# Mutational analysis of a minibinder against a Hyphomicrobium DUF6878 family protein

A tryptophan on a helix, ringed by aspartates and glutamates, is the most distinctive residue of this site on the DUF6878 family protein from Hyphomicrobium. The starting binder was a helical design of 89 residues. All structures and outcomes were computed, and none was measured experimentally.

Target sequence: MSLFDWEWPIEQAKAVLIAHLKTLGYTEVRVGYDGIGDEGGITDIEALEPKLVKIKLMQDGWRIPPHEALADALENFAWKVLDEHHDGFEIDDGAFGTVTLNVTTRKLTLERNDRFTSFETTTVEV

Starting binder sequence: GARQIEMEIREEARIKGREYAAEAKKKGIKLSEKVEAKLDKIMDAVIDKYIAKAKREIKDPEKLENLKKKIAFFAKRAAKLFIKKIASQ

Modelled complex:
């Protein structure tokens, strides 16, 4: 069974991903994005594996998922979320942030950090 | 393979969209249904090109179908992105 299909509604894609993430022992995933100057994309993917903290292998349990198929599915899922909820994040000053999926609570959140340009004027007499 | 084609379509869609947005800015062209149709036509051509390339290079039918959907997704995003860009100029 596929981990992701572009034709799935977000709720279906979320449910399929949660089921797979549970089998791998992940309790949360974070997908970073950044766009500026009319370009951008997915910057990083991390998954929380609490077991790694318990055996003292990792301080906080966050790791880059080693499974290529899962990483691809998470990237595609994040694009789908961004397309629906932050379309245009790449334009001009752009934005960066995180798409977070909590496996335990099933909560999906989108963090937006919208950039802007400002200036400060100083006048001197010469 | 499939990842390389994805990278190529994303880049070409971006370049084609930027070229048209720059032309529109230079000529003072404002957003309209005609501008939107032009961007859609530009991206349809990019889609056709990369669908043909994908069919030649990807042998696994499941991977090919997924890539075709990805090509369409990124081209449609590029059209929407540059519509917004032109509206803001």
């Amino acid at each position: 069974m596929s981990l992701f299909d572009w034709e799935w509604p977000i709720e279906q894609a979320k449910a399929v991903l949660i089921a797979h993430l549970k089998t791998l022992g992940y309790t949360e995933v974070r997908v970073g994005y950044d766009g500026i100057g009319d370009e951008g994309g997915i910057t990083d993917i991390e998954a929380l594996e609490p077991k790694l903290v318990k055996i003292k292998l990792m301080q906080d349990g966050w790791r880059i998922p080693p499974h290529e198929a899962l990483a691809d599915a998470l990237e595609n899922f994040a694009w789908k979320v961004l397309d629906e909820h932050h379309d245009g994040f790449e334009i001009d000053d752009g934005a960066f942030g995180t798409v977070t999926l909590n496996v335990t609570t099933r909560k999906l959140t989108l963090e937006r950090n919208d950039r802007f340009t400002s200036f400060e004027t100083t006048t001197v007499e010469v | 393979g499939a990842r390389q084609i994805e990278m190529e379509i994303r880049e070409e869609a971006r370049i084609k969209g930027r070229e048209y947005a720059a032309e529109a800015k230079k000529k003072g062209i404002k957003l309209s249904e005609k501008v939107e149709a032009k961007l859609d036509k530009i991206m349809d051509a990019v889609i056709d090109k990369y669908i043909a390339k994908a069919k030649r290079e990807i042998k696994d039918p499941e991977k090919l179908e997924n890539l075709k959907k990805k090509i369409a997704f990124f081209a449609k995003r590029a059209a929407k992105l540059f519509i917004k860009k032109i509206a803001s100029q």

The binder initially engaged the site through helix 3. Its Lys69, Lys70 and Phe73 lay against target Trp6, and its Phe73, Phe74 and Arg77 against target Trp79, the helical tryptophan. Basic side chains along the helix paired with the target's acids. Each mutant was built on and compared with the current lead, the best design up to that point. Residues belong to the binder unless assigned to the target.

(1) Asp40→Glu + Leu81→Met was predicted to be advantageous and became the current lead. Leu81 had rested on target Glu90 and Ile91, whereas Met81 lay against target Asp87, Gly88 and Ile91. Lys84 also gained a hydrogen bond to the backbone of target Asp87. Flexible methionine may follow this loop more closely. Position 40, in helix 2, made no lasting contact in either form, but its contribution was not tested separately.

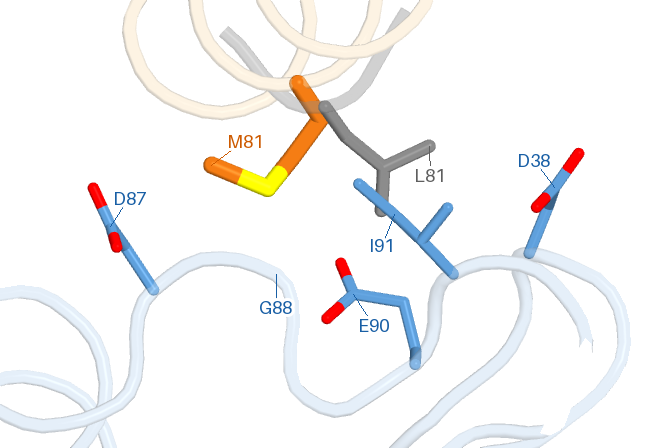
Leu81→Met beside target Asp87, Gly88, Glu90 and Ile91, with the old side chain gray, the new one orange and target residues blue. In every panel, a dashed line is a polar contact in that particular model; some don't hold up in repeat predictions, and the text doesn't count them.

(2) With Phe82→Trp, computed binding went up, and the mutation was carried forward. Phe82 in helix 3 had no persistent target contact, but the larger indole reached target Asp38, plausibly extending the interface. Helix 1 also engaged: Arg3 paired with target Glu75 and Arg14 leaned on target Glu39, although Glu6 now sat near the like charge of target Glu75. Some contacts lapsed, including Phe74 with target Trp6.

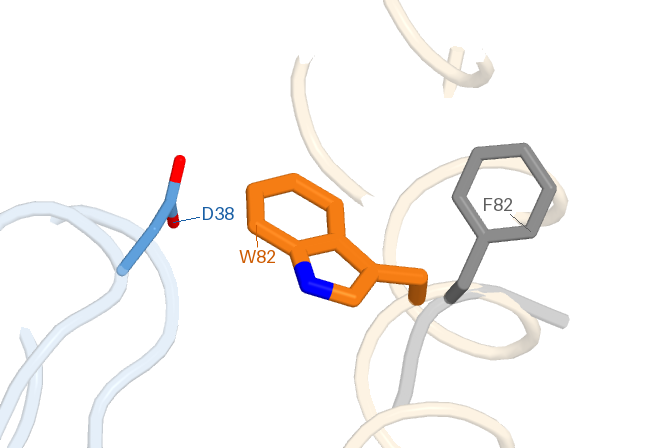
Phe82→Trp next to target Asp38.

(3) Lys69→Asn was inferior by the score and was discarded. Asparagine still touched target Trp6 and Glu7 but, being short and neutral, could not keep the lysine's salt bridge to target Asp5. The contacts of Arg3 with target Glu75 and Arg14 with target Glu39 also disappeared. The acidic N-terminal segment of the target appeared to favor a positive charge here.

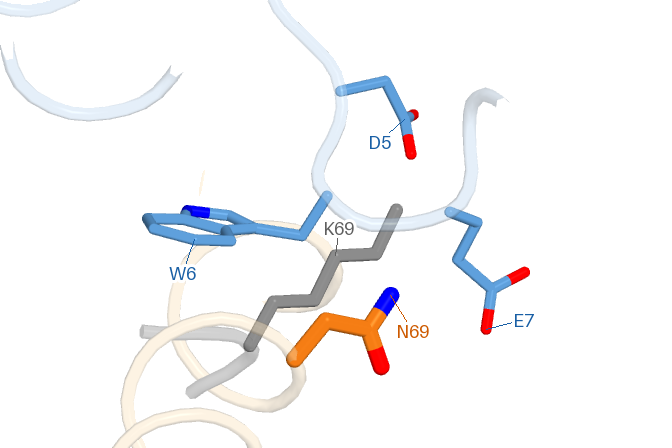
Lys69→Asn with target Asp5, Trp6 and Glu7.

(4) Ser88→Arg lowered computed binding and was not retained. Near the end of helix 3, arginine lay against target Ile91 and formed a salt bridge with target Asp92, where serine had made no stable contact. These local gains did not explain the result. The accompanying loss of the Arg3 and Arg14 contacts with target Glu75 and Glu39 may have outweighed them.

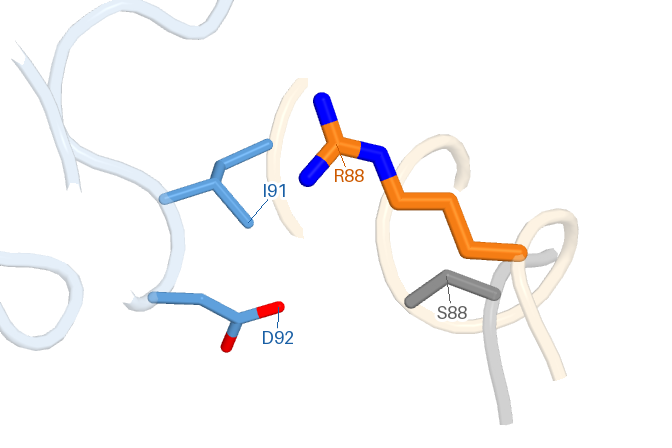
Ser88→Arg with target Ile91 and Asp92.

(5) Arg14→Tyr + Trp82→Tyr was predicted to be damaging, so the current lead stood. Arg14 had formed a salt bridge with target Glu39, and Trp82 had covered target Asp38. Neither tyrosine held a contact, and the binder shifted on the target. Losing a charge and a large ring beside these adjacent acids probably mattered, though their shares could not be separated.

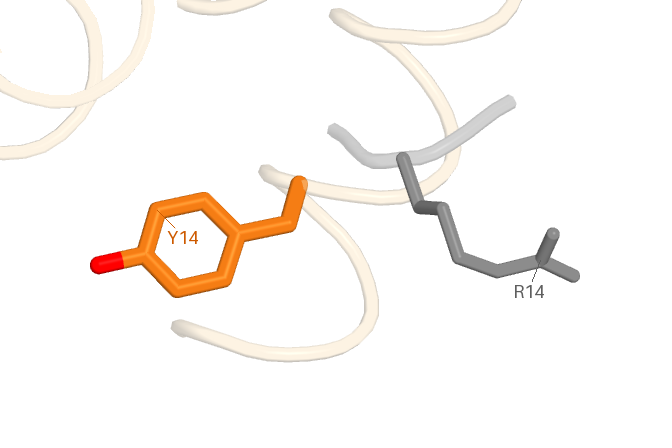
Arg14→Tyr, with the old binder laid onto the new pose and no target residue near enough to draw.

(6) For Glu6→Lys + Arg10→Trp, both in helix 1, computed binding went down and the pair was dropped. Lys6 turned a like-charge encounter with target Glu75 into a salt bridge, but itself approached the positive target Arg63. Trp10 met target Trp79 and Glu90 and hydrogen-bonded to the backbone of target Gly40, a region Arg10 had only grazed. Apart from the new repulsion, the contacts offered little explanation.

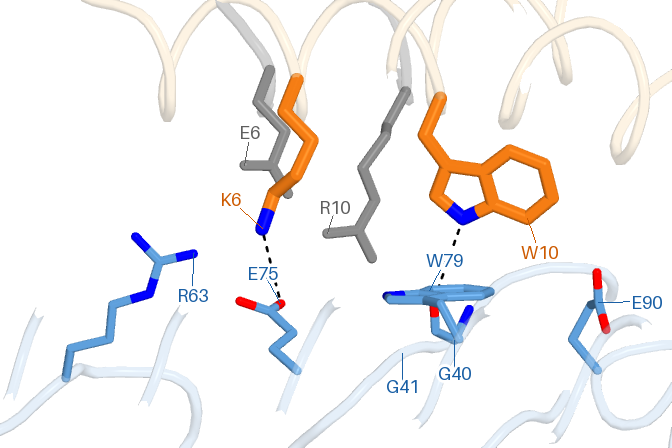
Glu6→Lys + Arg10→Trp among target Gly40, Arg63, Glu75, Trp79 and Glu90.

(7) Lys69→Gln + Phe73→Asn was predicted to be severely damaging and was rejected. No reliable binding arrangement emerged. In the current lead, Phe73 spanned target Trp6 and Trp79, while Lys69 paired with target Asp5. A small amide would be a poor substitute for a ring between tryptophans, but the simultaneous loss of charge may also have contributed.

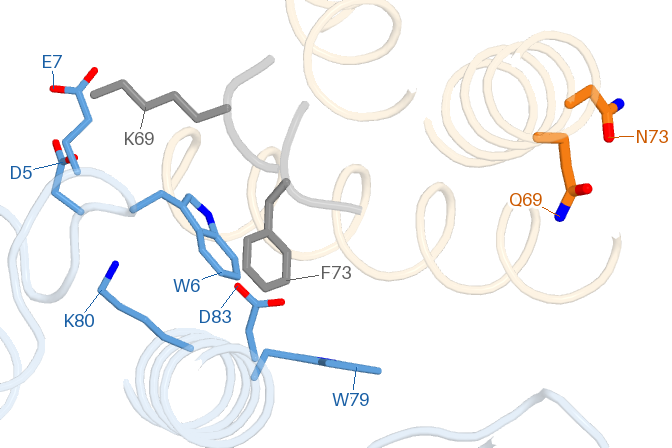
Lys69→Gln + Phe73→Asn laid onto the earlier design's pose, with target Asp5, Trp6, Glu7 and Trp79.

(8) Arg3→Lys + Lys84→Arg scored as inferior and was set aside. Arg84 formed a salt bridge and a backbone hydrogen bond with target Asp87, but gave up the lysine's packing on target Ile91. Lys3 failed to keep the arginine's link to target Glu75, and Arg14 let go of target Glu39. Both mutations conserved charge, suggesting that reach and shape also counted.

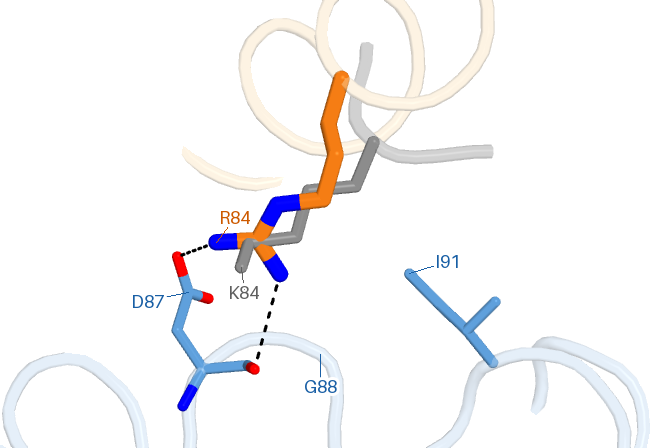
Lys84→Arg with target Asp87, Gly88 and Ile91.

(9) Computed binding fell steeply with Arg77→Lys + Lys80→Asn, which was not kept. Arg77, central in helix 3, had lain on target Trp79 and Phe89 and paired with target Asp83, Asp87 and Glu90. Of these partners, lysine kept only target Trp79 and Glu90. Asn80 lost the salt bridge to target Asp83 and merely brushed target Asp87. Together the mutations left much of this acidic cluster without polar partners, a likely cause.

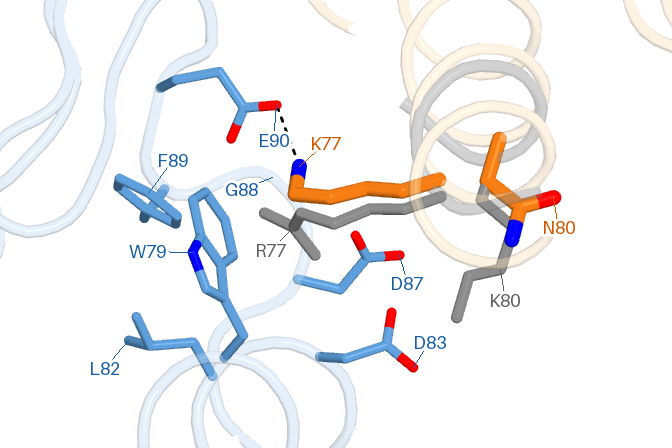
Arg77→Lys + Lys80→Asn with target Trp79, Asp83, Asp87, Phe89 and Glu90.

(10) Lys70→Ile was far inferior by the score and was abandoned. The binder could no longer be placed with confidence. Lysine had laid its aliphatic stem against target Trp6 and hydrogen-bonded to target Asn76. Short, branched isoleucine has no polar tip and presumably could not fill both roles.

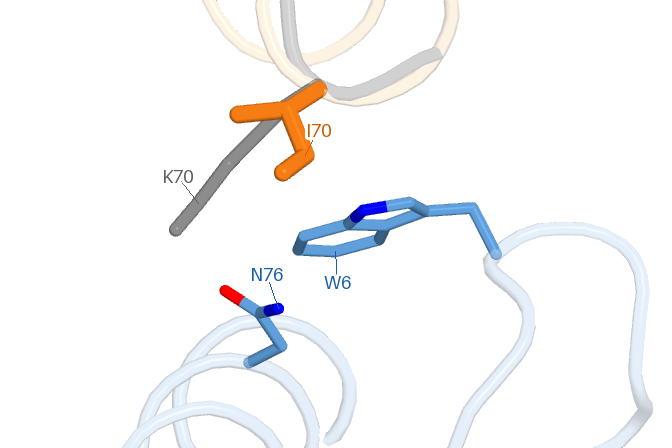
Lys70→Ile with target Trp6 and Asn76.

(11) Arg77→Leu sharply reduced computed binding and left the current lead unchanged. The model found no dependable pose. Leucine might pack on target Trp79, but it could offer no hydrogen bonds to target Asp83, Asp87 or Glu90, the arginine's acidic partners. Hydrophobic bulk alone seemed insufficient in this pocket.

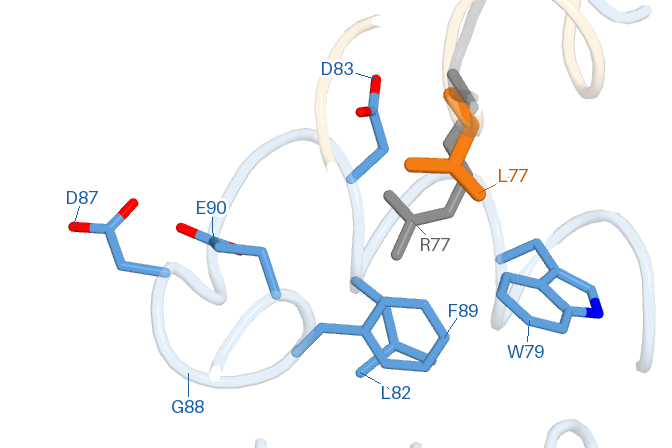
Arg77→Leu with target Trp79, Asp83, Asp87 and Glu90.

(12) Lys70→Pro + Arg77→Leu was predicted to be highly damaging and was discarded. Again the pose was uncertain. Proline removed the side chain that had met target Trp6 and Asn76, and it may have distorted helix 3. Because Arg77→Leu alone had already caused a large drop, the cost of the proline could not be judged.

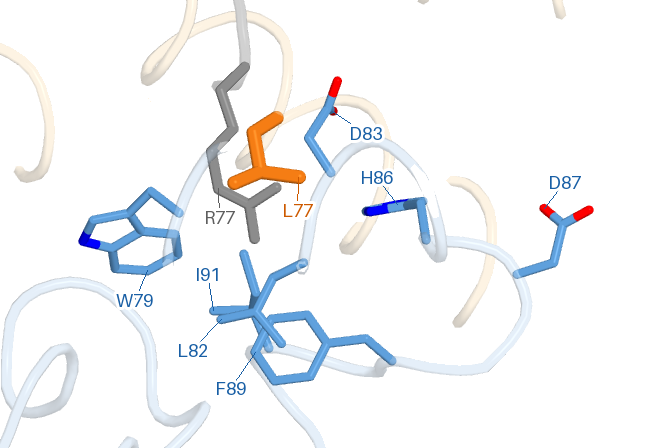
Arg77→Leu with target Trp79, Asp83, His86, Asp87 and Phe89.

(13) After Asn66→Val, computed binding went down markedly, and the asparagine was kept. Both side chains only skimmed target Trp6, so direct contacts did not account for the effect. Valine's branching may have disturbed the early part of helix 3. Farther away, Arg3 and Arg14 lost contacts with target Glu75 and Glu39.

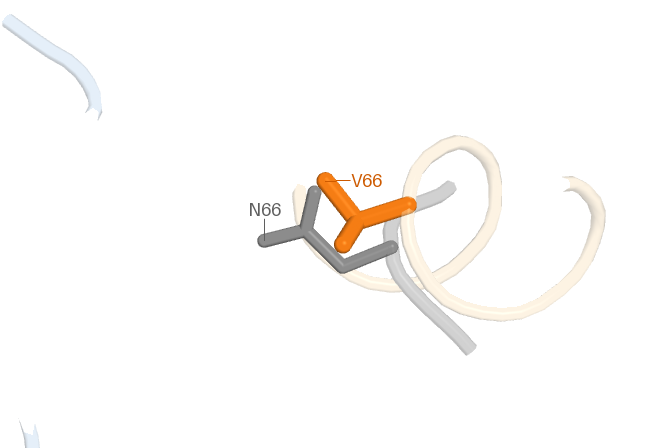
Asn66→Val, with no target residue within drawing range.

(14) Lys85→His proved inferior by the score and was not adopted. Lysine, late in helix 3, had formed salt bridges with target Asp38 and Asp92. Histidine hydrogen-bonded to the former and packed on target Ile91, but made neither ion pair. A shorter, largely neutral ring was probably less suited to a position between carboxylates.

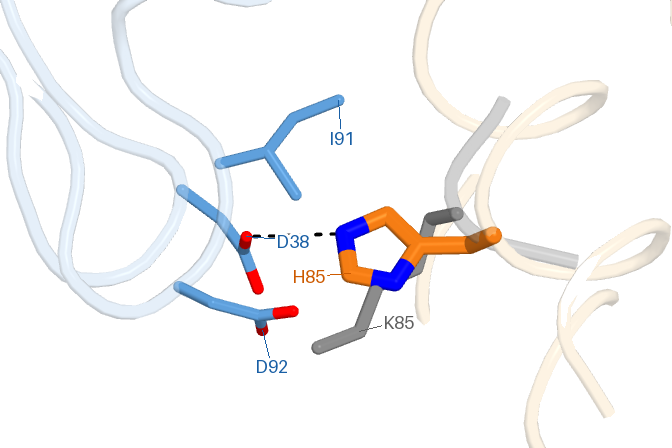
Lys85→His with target Asp38, Ile91 and Asp92.

(15) Arg10→Gln + Lys85→Tyr brought a large fall in computed binding and was rejected. Gln10, like the arginine, made only glancing contact. Tyr85 scarcely reached target Ile91 and Asp92 and lost the lysine's salt bridges, while Arg77 parted from target Asp83. Arg14 and Arg18 paired with target Asp38, apparently without compensating. The result fitted a preference for charge at position 85, although a charge was also removed at position 10.

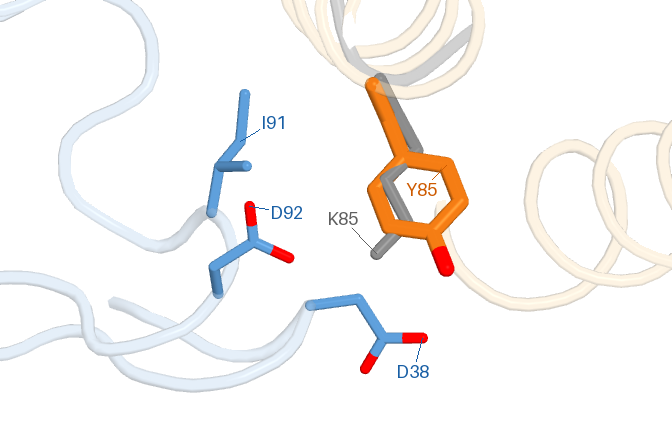
Lys85→Tyr with target Asp38, Ile91 and Asp92.

(16) Arg3→Glu + Met81→Ala was predicted to be strongly damaging and went no further. Charge reversal at position 3 removed the salt bridge to target Glu75. In the current lead, Met81 touched target Asp38, Glu90 and Ile91, of which alanine reached only the isoleucine. Arg14 also lost its ion pair with target Glu39. Weaker charge complementarity, thinner packing or both could have been responsible.

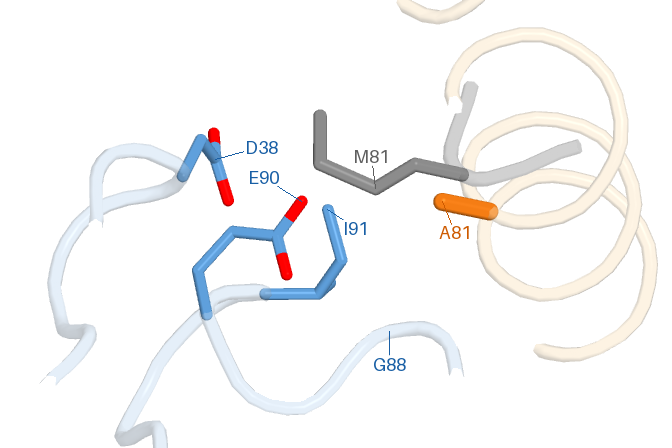
Met81→Ala with target Asp38, Gly88, Glu90 and Ile91.

(17) Lys70→Arg + Met81→Ile scored as greatly inferior, and neither mutation was retained. Arg70 preserved the hydrogen bond to target Asn76 and added a salt bridge to target Glu75, but no longer rested on target Trp6. Ile81 kept target Glu90 and Ile91 while losing target Asp38. The new ion pair apparently did not make up for the packing lost at both positions.

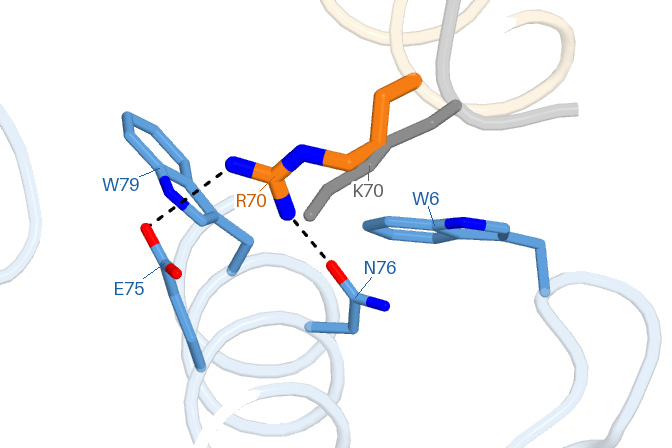
Lys70→Arg with target Trp6, Glu75, Asn76 and Trp79.

(18) Ala24→Leu + Arg77→Tyr raised computed binding and became the current lead. Tyrosine gave up the arginine's salt bridges, but packed against target Trp79, Asp83, Asp87 and Glu90 and hydrogen-bonded to target Glu90 and the backbone of target Gly88. Lys80 and Lys84 gained hydrogen bonds to the backbone of target Asp83 and Asp87, respectively. Like arginine, and unlike leucine or lysine, tyrosine combines a flat surface with a polar end, which may be what this pocket needs. Position 24, in helix 1, made no lasting target contact, but an indirect contribution could not be excluded.

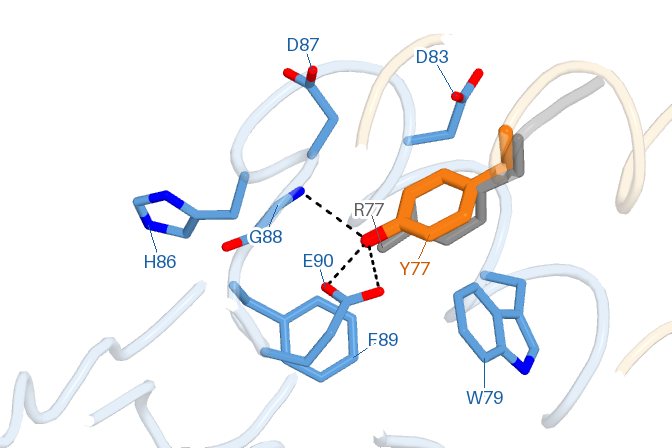
Arg77→Tyr with target Trp79, Asp83, Asp87, Gly88 and Glu90.

(19) Lys69→Leu + Phe73→Ser caused a steep drop in computed binding and was discarded. No trustworthy pose remained. Leucine could not reproduce the lysine's salt bridges with target Asp5 and Glu7, and serine was presumably too small to replace the ring between target Trp6 and Trp79. As in mutant 7, the two losses could not be disentangled.

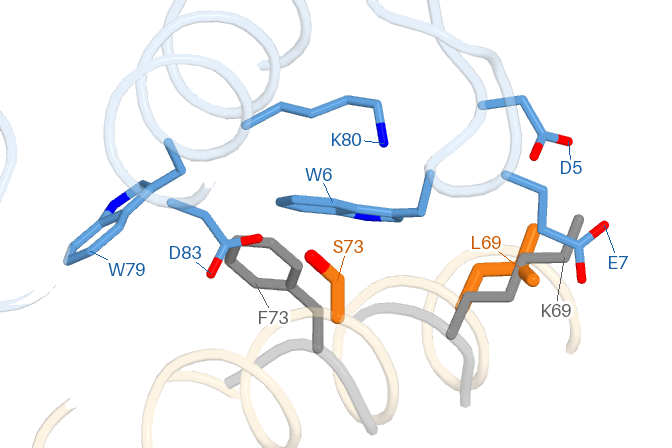
Lys69→Leu + Phe73→Ser laid onto the earlier design's pose, with target Asp5, Trp6, Glu7 and Trp79.

The best design overall was mutant 18, which carried Ala24→Leu + Asp40→Glu + Arg77→Tyr + Leu81→Met + Phe82→Trp. It was far superior to the starting binder by the score, and its interface was predicted with confidence.

Final binder sequence: GARQIEMEIREEARIKGREYAAELKKKGIKLSEKVEAKLEKIMDAVIDKYIAKAKREIKDPEKLENLKKKIAFFAKYAAKMWIKKIASQ

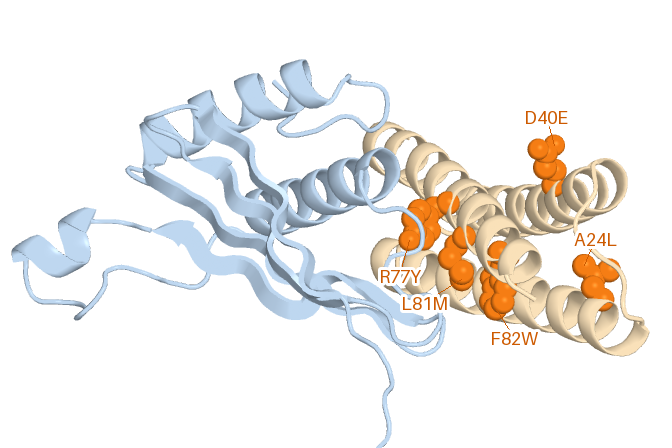
The whole final complex, with the target pale blue, the binder pale orange and side chains that differ from the start as orange spheres.

Overall, the predictions favored a helix that covered target Trp6 and Trp79 while supplying polar partners to the surrounding acids. At its core they favored the aromatic ring of Phe73, the long stem and polar tip of Lys70, and a flat, hydrogen-bonding side chain at position 77, with tyrosine in the best design. Flexible Met81 and bulky Trp82 extended the packing toward target Ile91 and Asp38. Positive charge was favored at Lys69, facing target Asp5 and Glu7, and at Lys85, between target Asp38 and Asp92. Lys80 and Lys84 served target Asp83 and Asp87, while Arg3 and Arg14 tied helix 1 to target Glu75 and Glu39. The evidence for positions 3, 14, 73, 80, 81 and 84 came only from paired mutations.

The predictions disfavored purely hydrophobic side chains at positions 70 and 77, valine at 66, neutral replacements at 69 and 85, and small polar residues at 73 when Lys69 was also replaced. They gave no support to adding salt bridges at the expense of existing packing or the contacts of helix 1.